Mutating a nanobody against a GCN5-related N-acetyltransferase

The target was a GCN5-related N-acetyltransferase from Isoptericola, with this sequence: MTGFPDYDVVRDDANGRYEARVRGRGPDAGRVIGMLRFREADGVVVMPSTVTDPAFRGHGVAASLTRAALDDARAAGLRVRPDCWYVDEWIDAHPEYADLRASAGGA

The starting nanobody, numbered sequentially rather than by an antibody scheme, was: EVQLVESGGGLVQAGGSLRLSCAASGFTSSDYYMYWYRQAPGKEREWVAAINSGGDTYYADSVKGRFTISRDNSKNTVYLQMNSLKPEDTAVYYCNVQDWGGITEAASYWGQGTQVTVSS

This is the structural model for those sequences.
């Protein structure tokens, strides 16, 4: 019913970002519709921005990118500094990720 | 202002080759994707190939092994080499630039298209 396309979240280590890339066939296939940027420093993953294609908002693309990035940080044993407001609020809303915060005092 | 100009289209026999060009002017971003799309009469526009500012390339299944996207060292011209052309490749081919260098959202620019006609 909804026309929102299927997409994959792909990590690009060389450019320090995750991309949401539309798959399959259709007018938007092959298009990047969202990015979450990151950089690693001193055992911490800094996530400074999440950028979207405005035509594809409201369908969970930023959440998919955030979940993938946080899951990867956990698997790598890294803490996260969510400089992006979206990721920061997302961690607050999902307590199972709260332990990842790099600046969690006494926690 | 950003302008995209496609060229290189024409009439070719099945099995033949063409090379399309997309020249971008007024575009200065260092973080982008450039795409080729095509649209045949009465059909939805469909993606053909992509190349990003880092040189990574991607292809639709229908053109893999036959089409090659590449970028000039001038950084503002993208090519589509089309080999083993089929009548089903007949379409208007469009260049699209997607600028990811913005703060919160991408910006997108389209060319006017170039006609490719493949006769049987």
């Amino acid at each position: 019913m909804t026309g929102f396309p299927d997409y994959d979240v792909v990590r690009d280590d060389a450019n320090g970002r995750y991309e949401a890339r539309v798959r399959g066939r259709g007018p938007d296939a092959g298009r990047v519709i969202g990015m979450l940027r990151f950089r690693e420093a001193d055992g911490v993953v800094v996530m400074p921005s999440t950028v979207t294609d405005p035509a594809f908002r409201g369908h969970g693309v930023a959440a998919s990118l955030t979940r993938a990035a946080l899951d990867d940080a956990r698997a790598a044993g890294l803490r996260v500094r969510p400089d992006c407001w979206y990721v920061d609020e997302w961690i607050d809303a999902h307590p199972e990720y709260a332990d990842l915060r790099a600046s969690a005092g006494g926690a | 202002e950003v302008q995209l100009v496609e060229s290189g289209g024409g009439l070719v026999q099945a099995g033949g080759s063409l090379r399309l060009s997309c020249a971008a002017s007024g575009f200065t971003s260092s973080d982008y994707y450039m795409y080729w799309y095509r649209q045949a009469p009465g059909k939805e526009r469909e993606w053909v190939a992509a190349i990003n500012s880092g040189g990574d390339t991607y292809y639709a299944d229908s053109v893999k092994g036959r089409f090659t996207i590449s970028r000039d060292n001038s950084k503002n011209t993208v090519y589509l080499q089309m080999n083993s052309l089929k009548p089903e490749d007949t379409a208007v081919y469009y260049c699209n630039v997607q600028d990811w260098g913005g703060i919160t959202e991408a910006a997108s620019y389209w060319g006017q298209g170039t006609q490719v006609t493949v006769s049987s």

All structures and binding effects described here came from calculation, not from experiment.

The first mutant changed tyrosine 33 to aspartate in CDR1, and predicted affinity fell sharply. Tyr33 had hydrogen-bonded to the target's Glu19 and Arg21 while resting against Glu19, Val32 and Met35. The mutant gave no reliable bound structure, so its contacts could not be read, but a short, charged side chain would be a poor substitute for that broad ring. The starting design remained the incumbent, the best design so far.

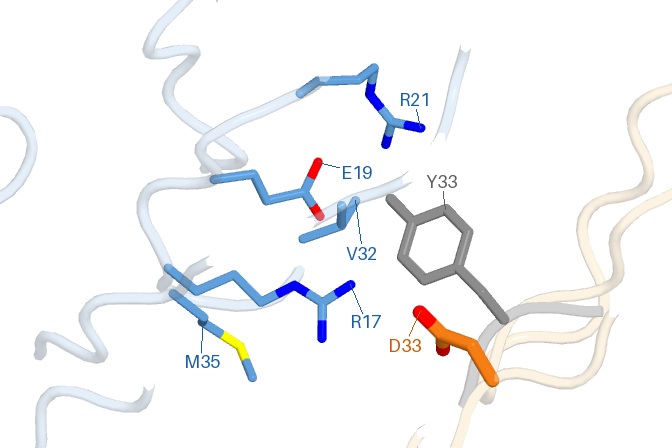
Tyrosine 33 to aspartate near the target's Arg17, Glu19, Arg21, Val32 and Met35, with the old side chain gray, the new one orange and target residues blue. Here and below, any dashes link polar atoms that lie close in one sampled model; the text counts only contacts that most of the models share.

Changing isoleucine 103 to glutamate in CDR3 gave a higher predicted affinity, and this mutant became the incumbent. Ile103 had only grazed the target's Val51, and Glu103 lay just as loosely beside Thr50 and Val51. These contacts did not explain the gain, although a charged group may suit a position that makes so little contact.

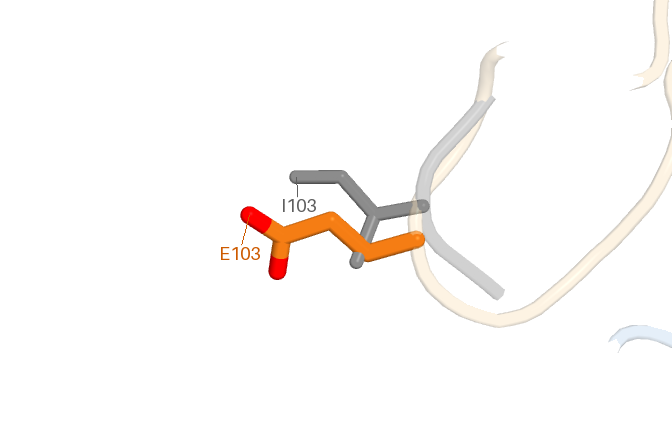
Isoleucine 103 to glutamate, with no target residue near enough to be drawn.

With tryptophan 100 changed to phenylalanine, also in CDR3, predicted affinity rose and the mutation was kept. Trp100 had spread across the target's Val32, Ile33, Gly34, Met35, Val51 and Thr52. Phe100 retained the nonpolar core of that patch, Val32, Met35 and Val51, along with the backbone hydrogen bond to Arg37. The smaller, wholly nonpolar ring presumably fitted more comfortably despite touching less.

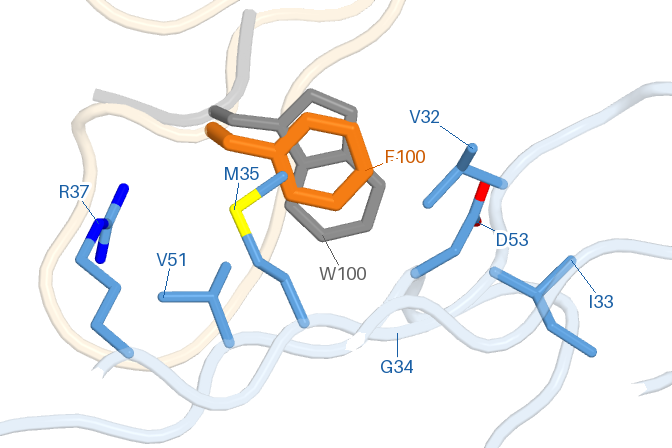
Tryptophan 100 to phenylalanine among target residues including Val32, Met35, Arg37 and Val51.

The mutation of serine 108 to tyrosine in CDR3 ranked far lower than the incumbent and was discarded. Ser108 had hydrogen-bonded to the target's Arg31, whereas Tyr108 lay against Asp53 and Ala55. The long side chain apparently carried its hydroxyl away from the arginine, and the new packing did not compensate.

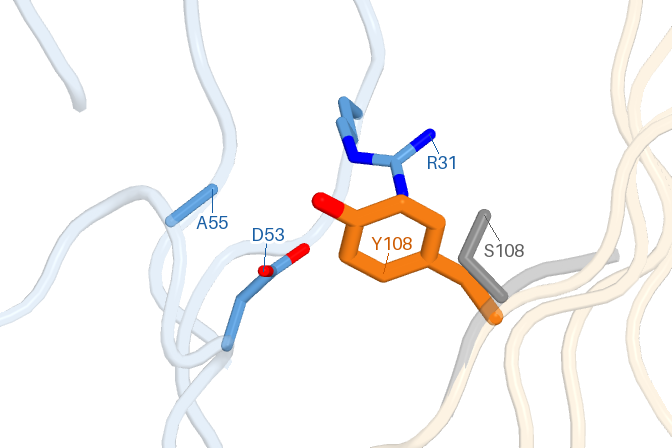
Serine 108 to tyrosine beside the target's Arg31, Asp53 and Ala55.

Changing phenylalanine 100 to tyrosine made predicted affinity much lower, so Phe100 stayed. Tyr100 preserved the earlier contacts, touched the target's Gly34 and hydrogen-bonded to the backbone of Val32. However, the binder's Gln98 lost its own bond to that backbone and bonded to the target's Arg31, while Tyr58 gained a bond to Arg21. The added hydroxyl may have displaced Gln98 from a better arrangement, showing that a new hydrogen bond can come at a neighbor's expense.

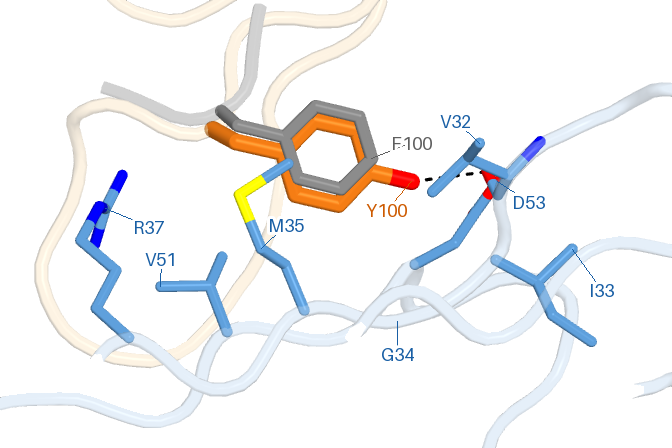
Phenylalanine 100 to tyrosine with the target's Val32, Gly34, Met35, Arg37 and Val51.

When tyrosine 58 was changed to tryptophan in CDR2, predicted affinity fell, and the incumbent stood. Tyr58 had leaned on the target's Arg21; Trp58 also reached Val32 and hydrogen-bonded to the backbone of Gly30. The binder's Asn52 gained bonds to the target's Asp12 and Glu19, and Asp56 formed a salt bridge with Arg21. Yet hydrogen bonds from Tyr33, Asp56 and Ser108 to the target's Arg21, Asn15 and Arg31, respectively, disappeared. The larger ring seemed to rearrange the interface at a net cost.

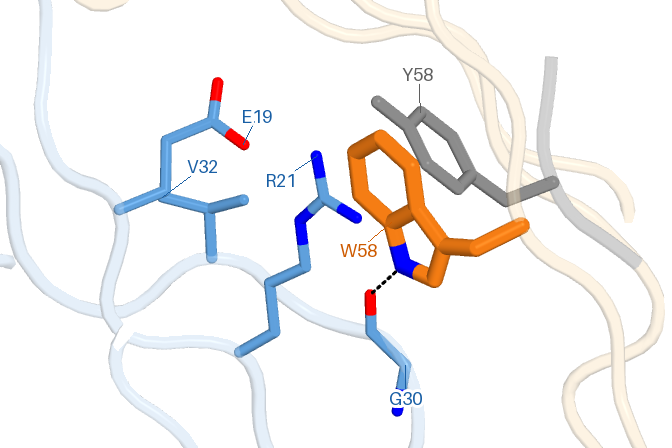
Tyrosine 58 to tryptophan near the target's Glu19, Arg21, Gly30 and Val32.

The mutant carrying asparagine 96 to leucine in CDR3 ranked higher and became the incumbent. Asn96 had hydrogen-bonded to the target's Arg31, whereas Leu96 packed against it. In the framework, Tyr37 switched its hydrogen bond from Arg31 to the backbone of the target's Ala29, and Arg45 settled against Pro27. Arginine has a hydrocarbon stem beneath its charged tip, which may explain why a nonpolar neighbor suited it, though the framework shifts could also have contributed.

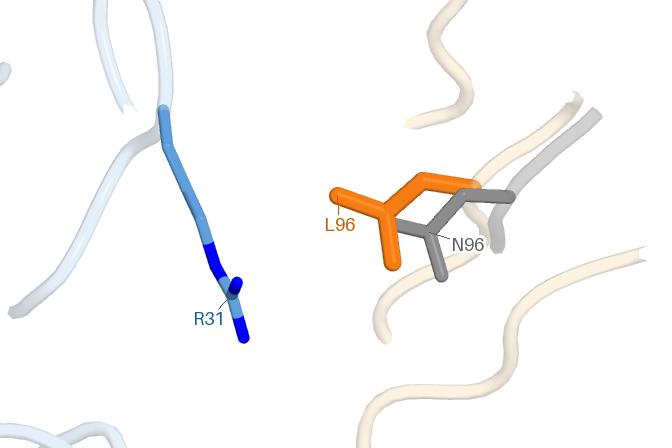
Asparagine 96 to leucine beside the target's Arg31.

Changing alanine 106 to serine in CDR3 left predicted affinity essentially unchanged, and the incumbent kept its alanine. Both residues made a backbone-to-backbone hydrogen bond with the target's Thr52. That bond did not involve the side chain, and a small hydroxyl evidently neither helped nor hindered it.

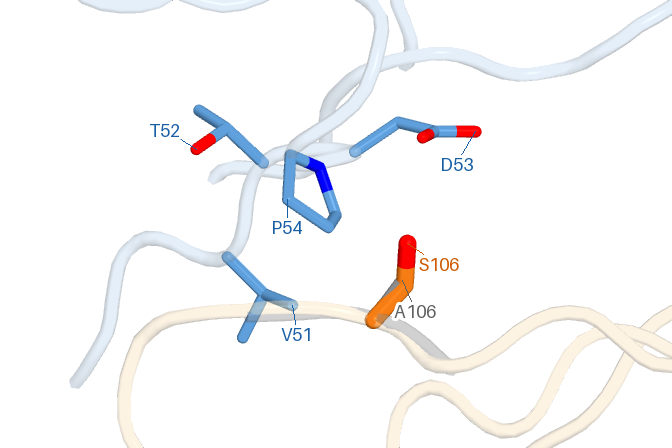
Alanine 106 to serine alongside the target's Val51, Thr52, Asp53 and Pro54.

With leucine 96 changed to tyrosine, predicted affinity fell steeply, so Leu96 was retained. Tyr96 packed against the target's Arg31, as leucine had, and also hydrogen-bonded to it, but the binder's Ser108 lost its bond to the same arginine. The ring was probably too bulky for the space around Arg31.

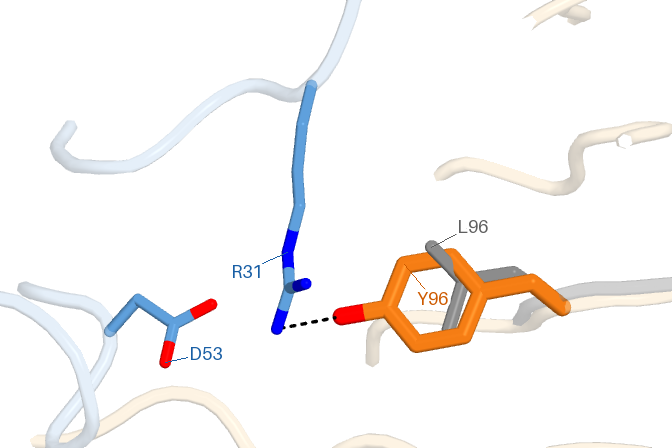
Leucine 96 to tyrosine near the target's Arg31 and Asp53.

Tyrosine 33 to aspartate, now made in the current incumbent, ranked far lower and was dropped. This time contacts could be read: Asp33 formed a salt bridge with the target's Arg17 but sat close to the like charge of Glu19. Gone were the tyrosine's hydrogen bonds to Glu19 and Arg21 and its packing on Glu19 and Val32. Those losses and the repulsion likely outweighed the salt bridge.

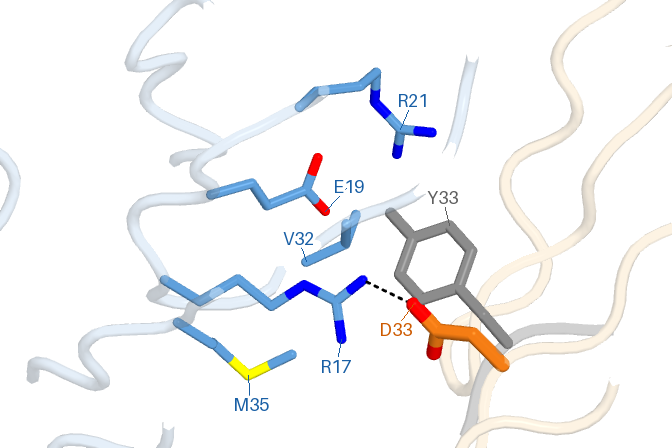
Tyrosine 33 to aspartate among the target's Arg17, Glu19, Arg21, Val32 and Met35.

For glutamine 98 to methionine in CDR3, predicted affinity was much lower, and the incumbent was unchanged. Gln98 had hydrogen-bonded to the backbone of the target's Val32. Methionine, similar in size but lacking the amide, lay against Asp53 instead, and the binder's Ser108 again lost its bond to Arg31. This position appeared to need a polar tip.

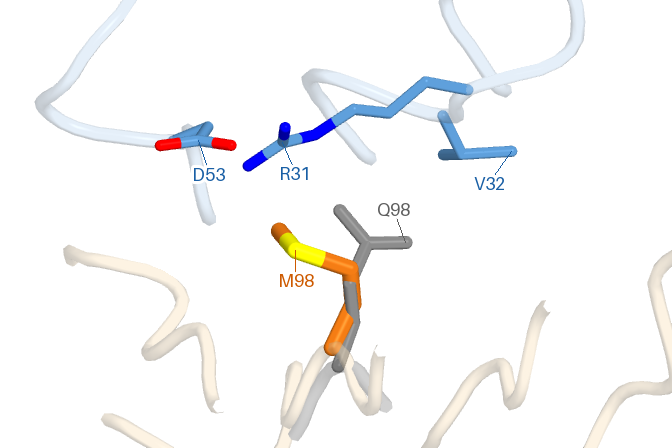
Glutamine 98 to methionine near the target's Arg31, Val32 and Asp53.

The mutation of phenylalanine 100 to leucine ranked lower and was not carried forward. Leu100 kept the backbone bond to the target's Arg37 and the packing on Met35, but no longer reached Val32 or Val51. The binder's Ala106 gained a contact with Asp53. Although nonpolar, leucine seemed too small to cover the patch.

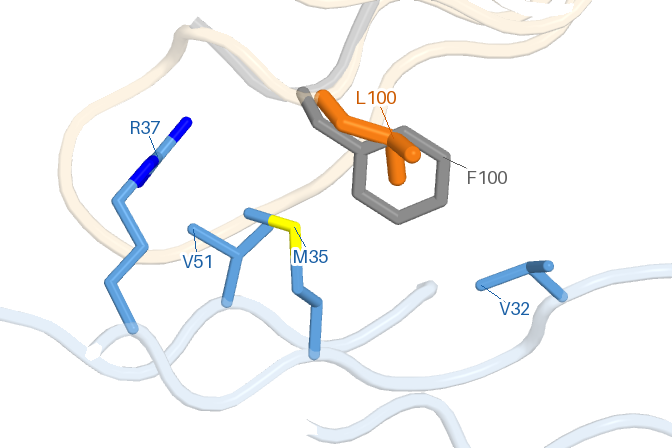
Phenylalanine 100 to leucine with the target's Val32, Met35, Arg37 and Val51.

After tyrosine 58 was changed to aspartate, predicted affinity was about the same, so Tyr58 remained. In this incumbent the tyrosine only brushed the target's Arg21, while Asp58 formed a salt bridge with it. Charged groups give up favorable interactions with water when they pair, which may have cancelled the benefit.

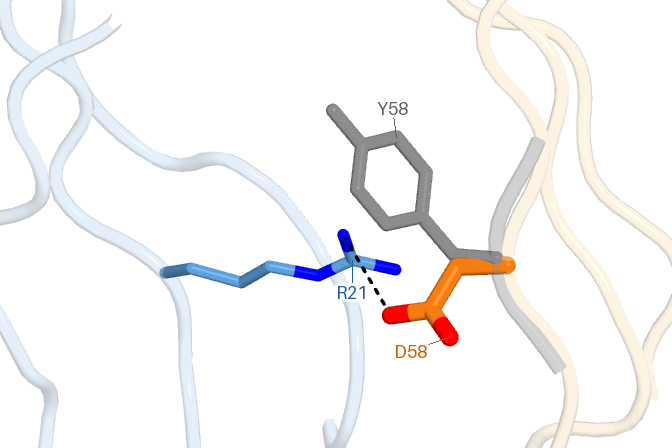
Tyrosine 58 to aspartate beside the target's Arg21.

Changing tyrosine 35 to methionine in CDR1 produced a fall in predicted affinity, and the incumbent stood. Tyr35 had packed on the target's Arg31 and hydrogen-bonded to the backbone of Val32. The methionine touched Gly30 and Arg31, and the binder's Gln98 also came to rest on Arg31, but the tyrosine's hydrogen bond was gone. Packing alone apparently could not replace it.

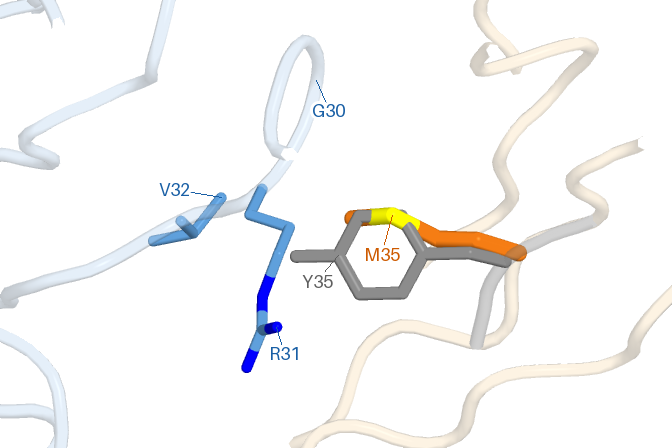
Tyrosine 35 to methionine near the target's Gly30, Arg31 and Val32.

The mutant with phenylalanine 100 changed to serine ranked far lower and was set aside. No dependable model of its complex emerged. A small polar side chain would be expected to leave the target's Val32, Met35 and Val51 uncovered, consistent with the milder loss from leucine.

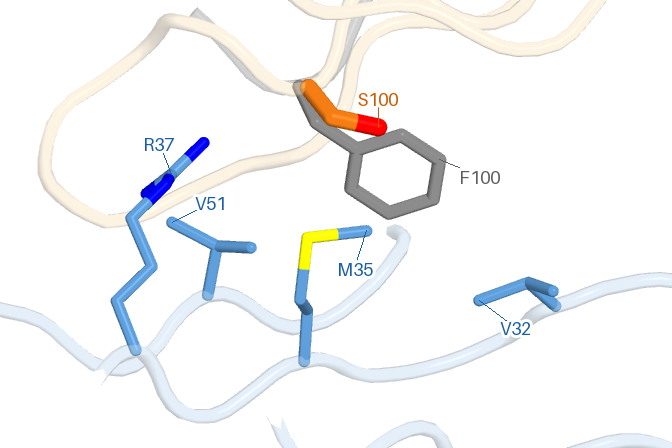
Phenylalanine 100 to serine with the target's Val32, Met35, Arg37 and Val51.

With alanine 106 changed to asparagine, predicted affinity fell sharply, and Ala106 stayed. Asn106 rested on the target's Asp53, and the backbone hydrogen bond to Thr52 was lost. Since serine had been tolerated, the larger side chain probably pushed the two backbones apart.

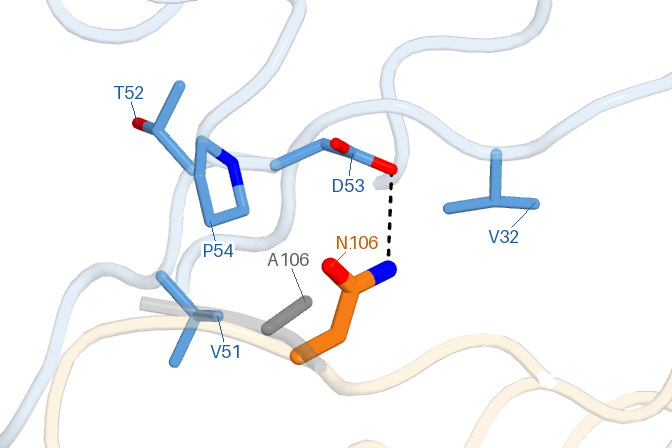
Alanine 106 to asparagine near the target's Val32, Val51, Thr52, Asp53 and Pro54.

The best design overall carried isoleucine 103 to glutamate, tryptophan 100 to phenylalanine and asparagine 96 to leucine. Its interface was modelled with confidence, and its predicted affinity was far higher than that of the starting nanobody. Its sequence was: EVQLVESGGGLVQAGGSLRLSCAASGFTSSDYYMYWYRQAPGKEREWVAAINSGGDTYYADSVKGRFTISRDNSKNTVYLQMNSLKPEDTAVYYCLVQDFGGETEAASYWGQGTQVTVSS

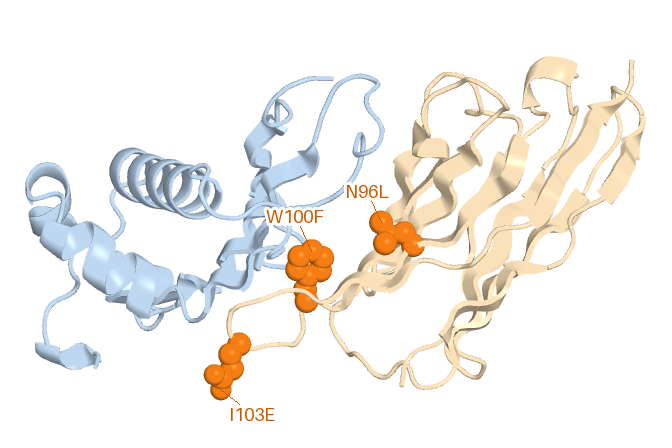
The whole final complex, with the target pale blue, the binder pale orange and the side chains that differ from the start shown as orange spheres.

Against this target, the predictions favored phenylalanine at binder position 100, covering the target's Val32, Met35 and Val51, over larger, smaller or more polar side chains. Around the target's Arg31 they favored leucine at 96 for packing and serine at 108 for hydrogen bonding, with Tyr35 and Gln98 bonding to the adjacent Val32 backbone. Tyrosine suited position 33, facing the target's Glu19 and Arg21, and alanine or serine at 106 preserved backbone pairing with Thr52. Glutamate was preferred at 103 for unclear reasons, while position 58 accepted tyrosine or aspartate. The binder's Asp31 formed salt bridges with the target's Arg17 and Arg37, as did Glu105 with Arg57, though neither binder position was varied. The predictions argued against extra bulk at 58, 96, 106 and 108, aspartate at 33, and the loss of hydrogen-bonding side chains at 35 and 98.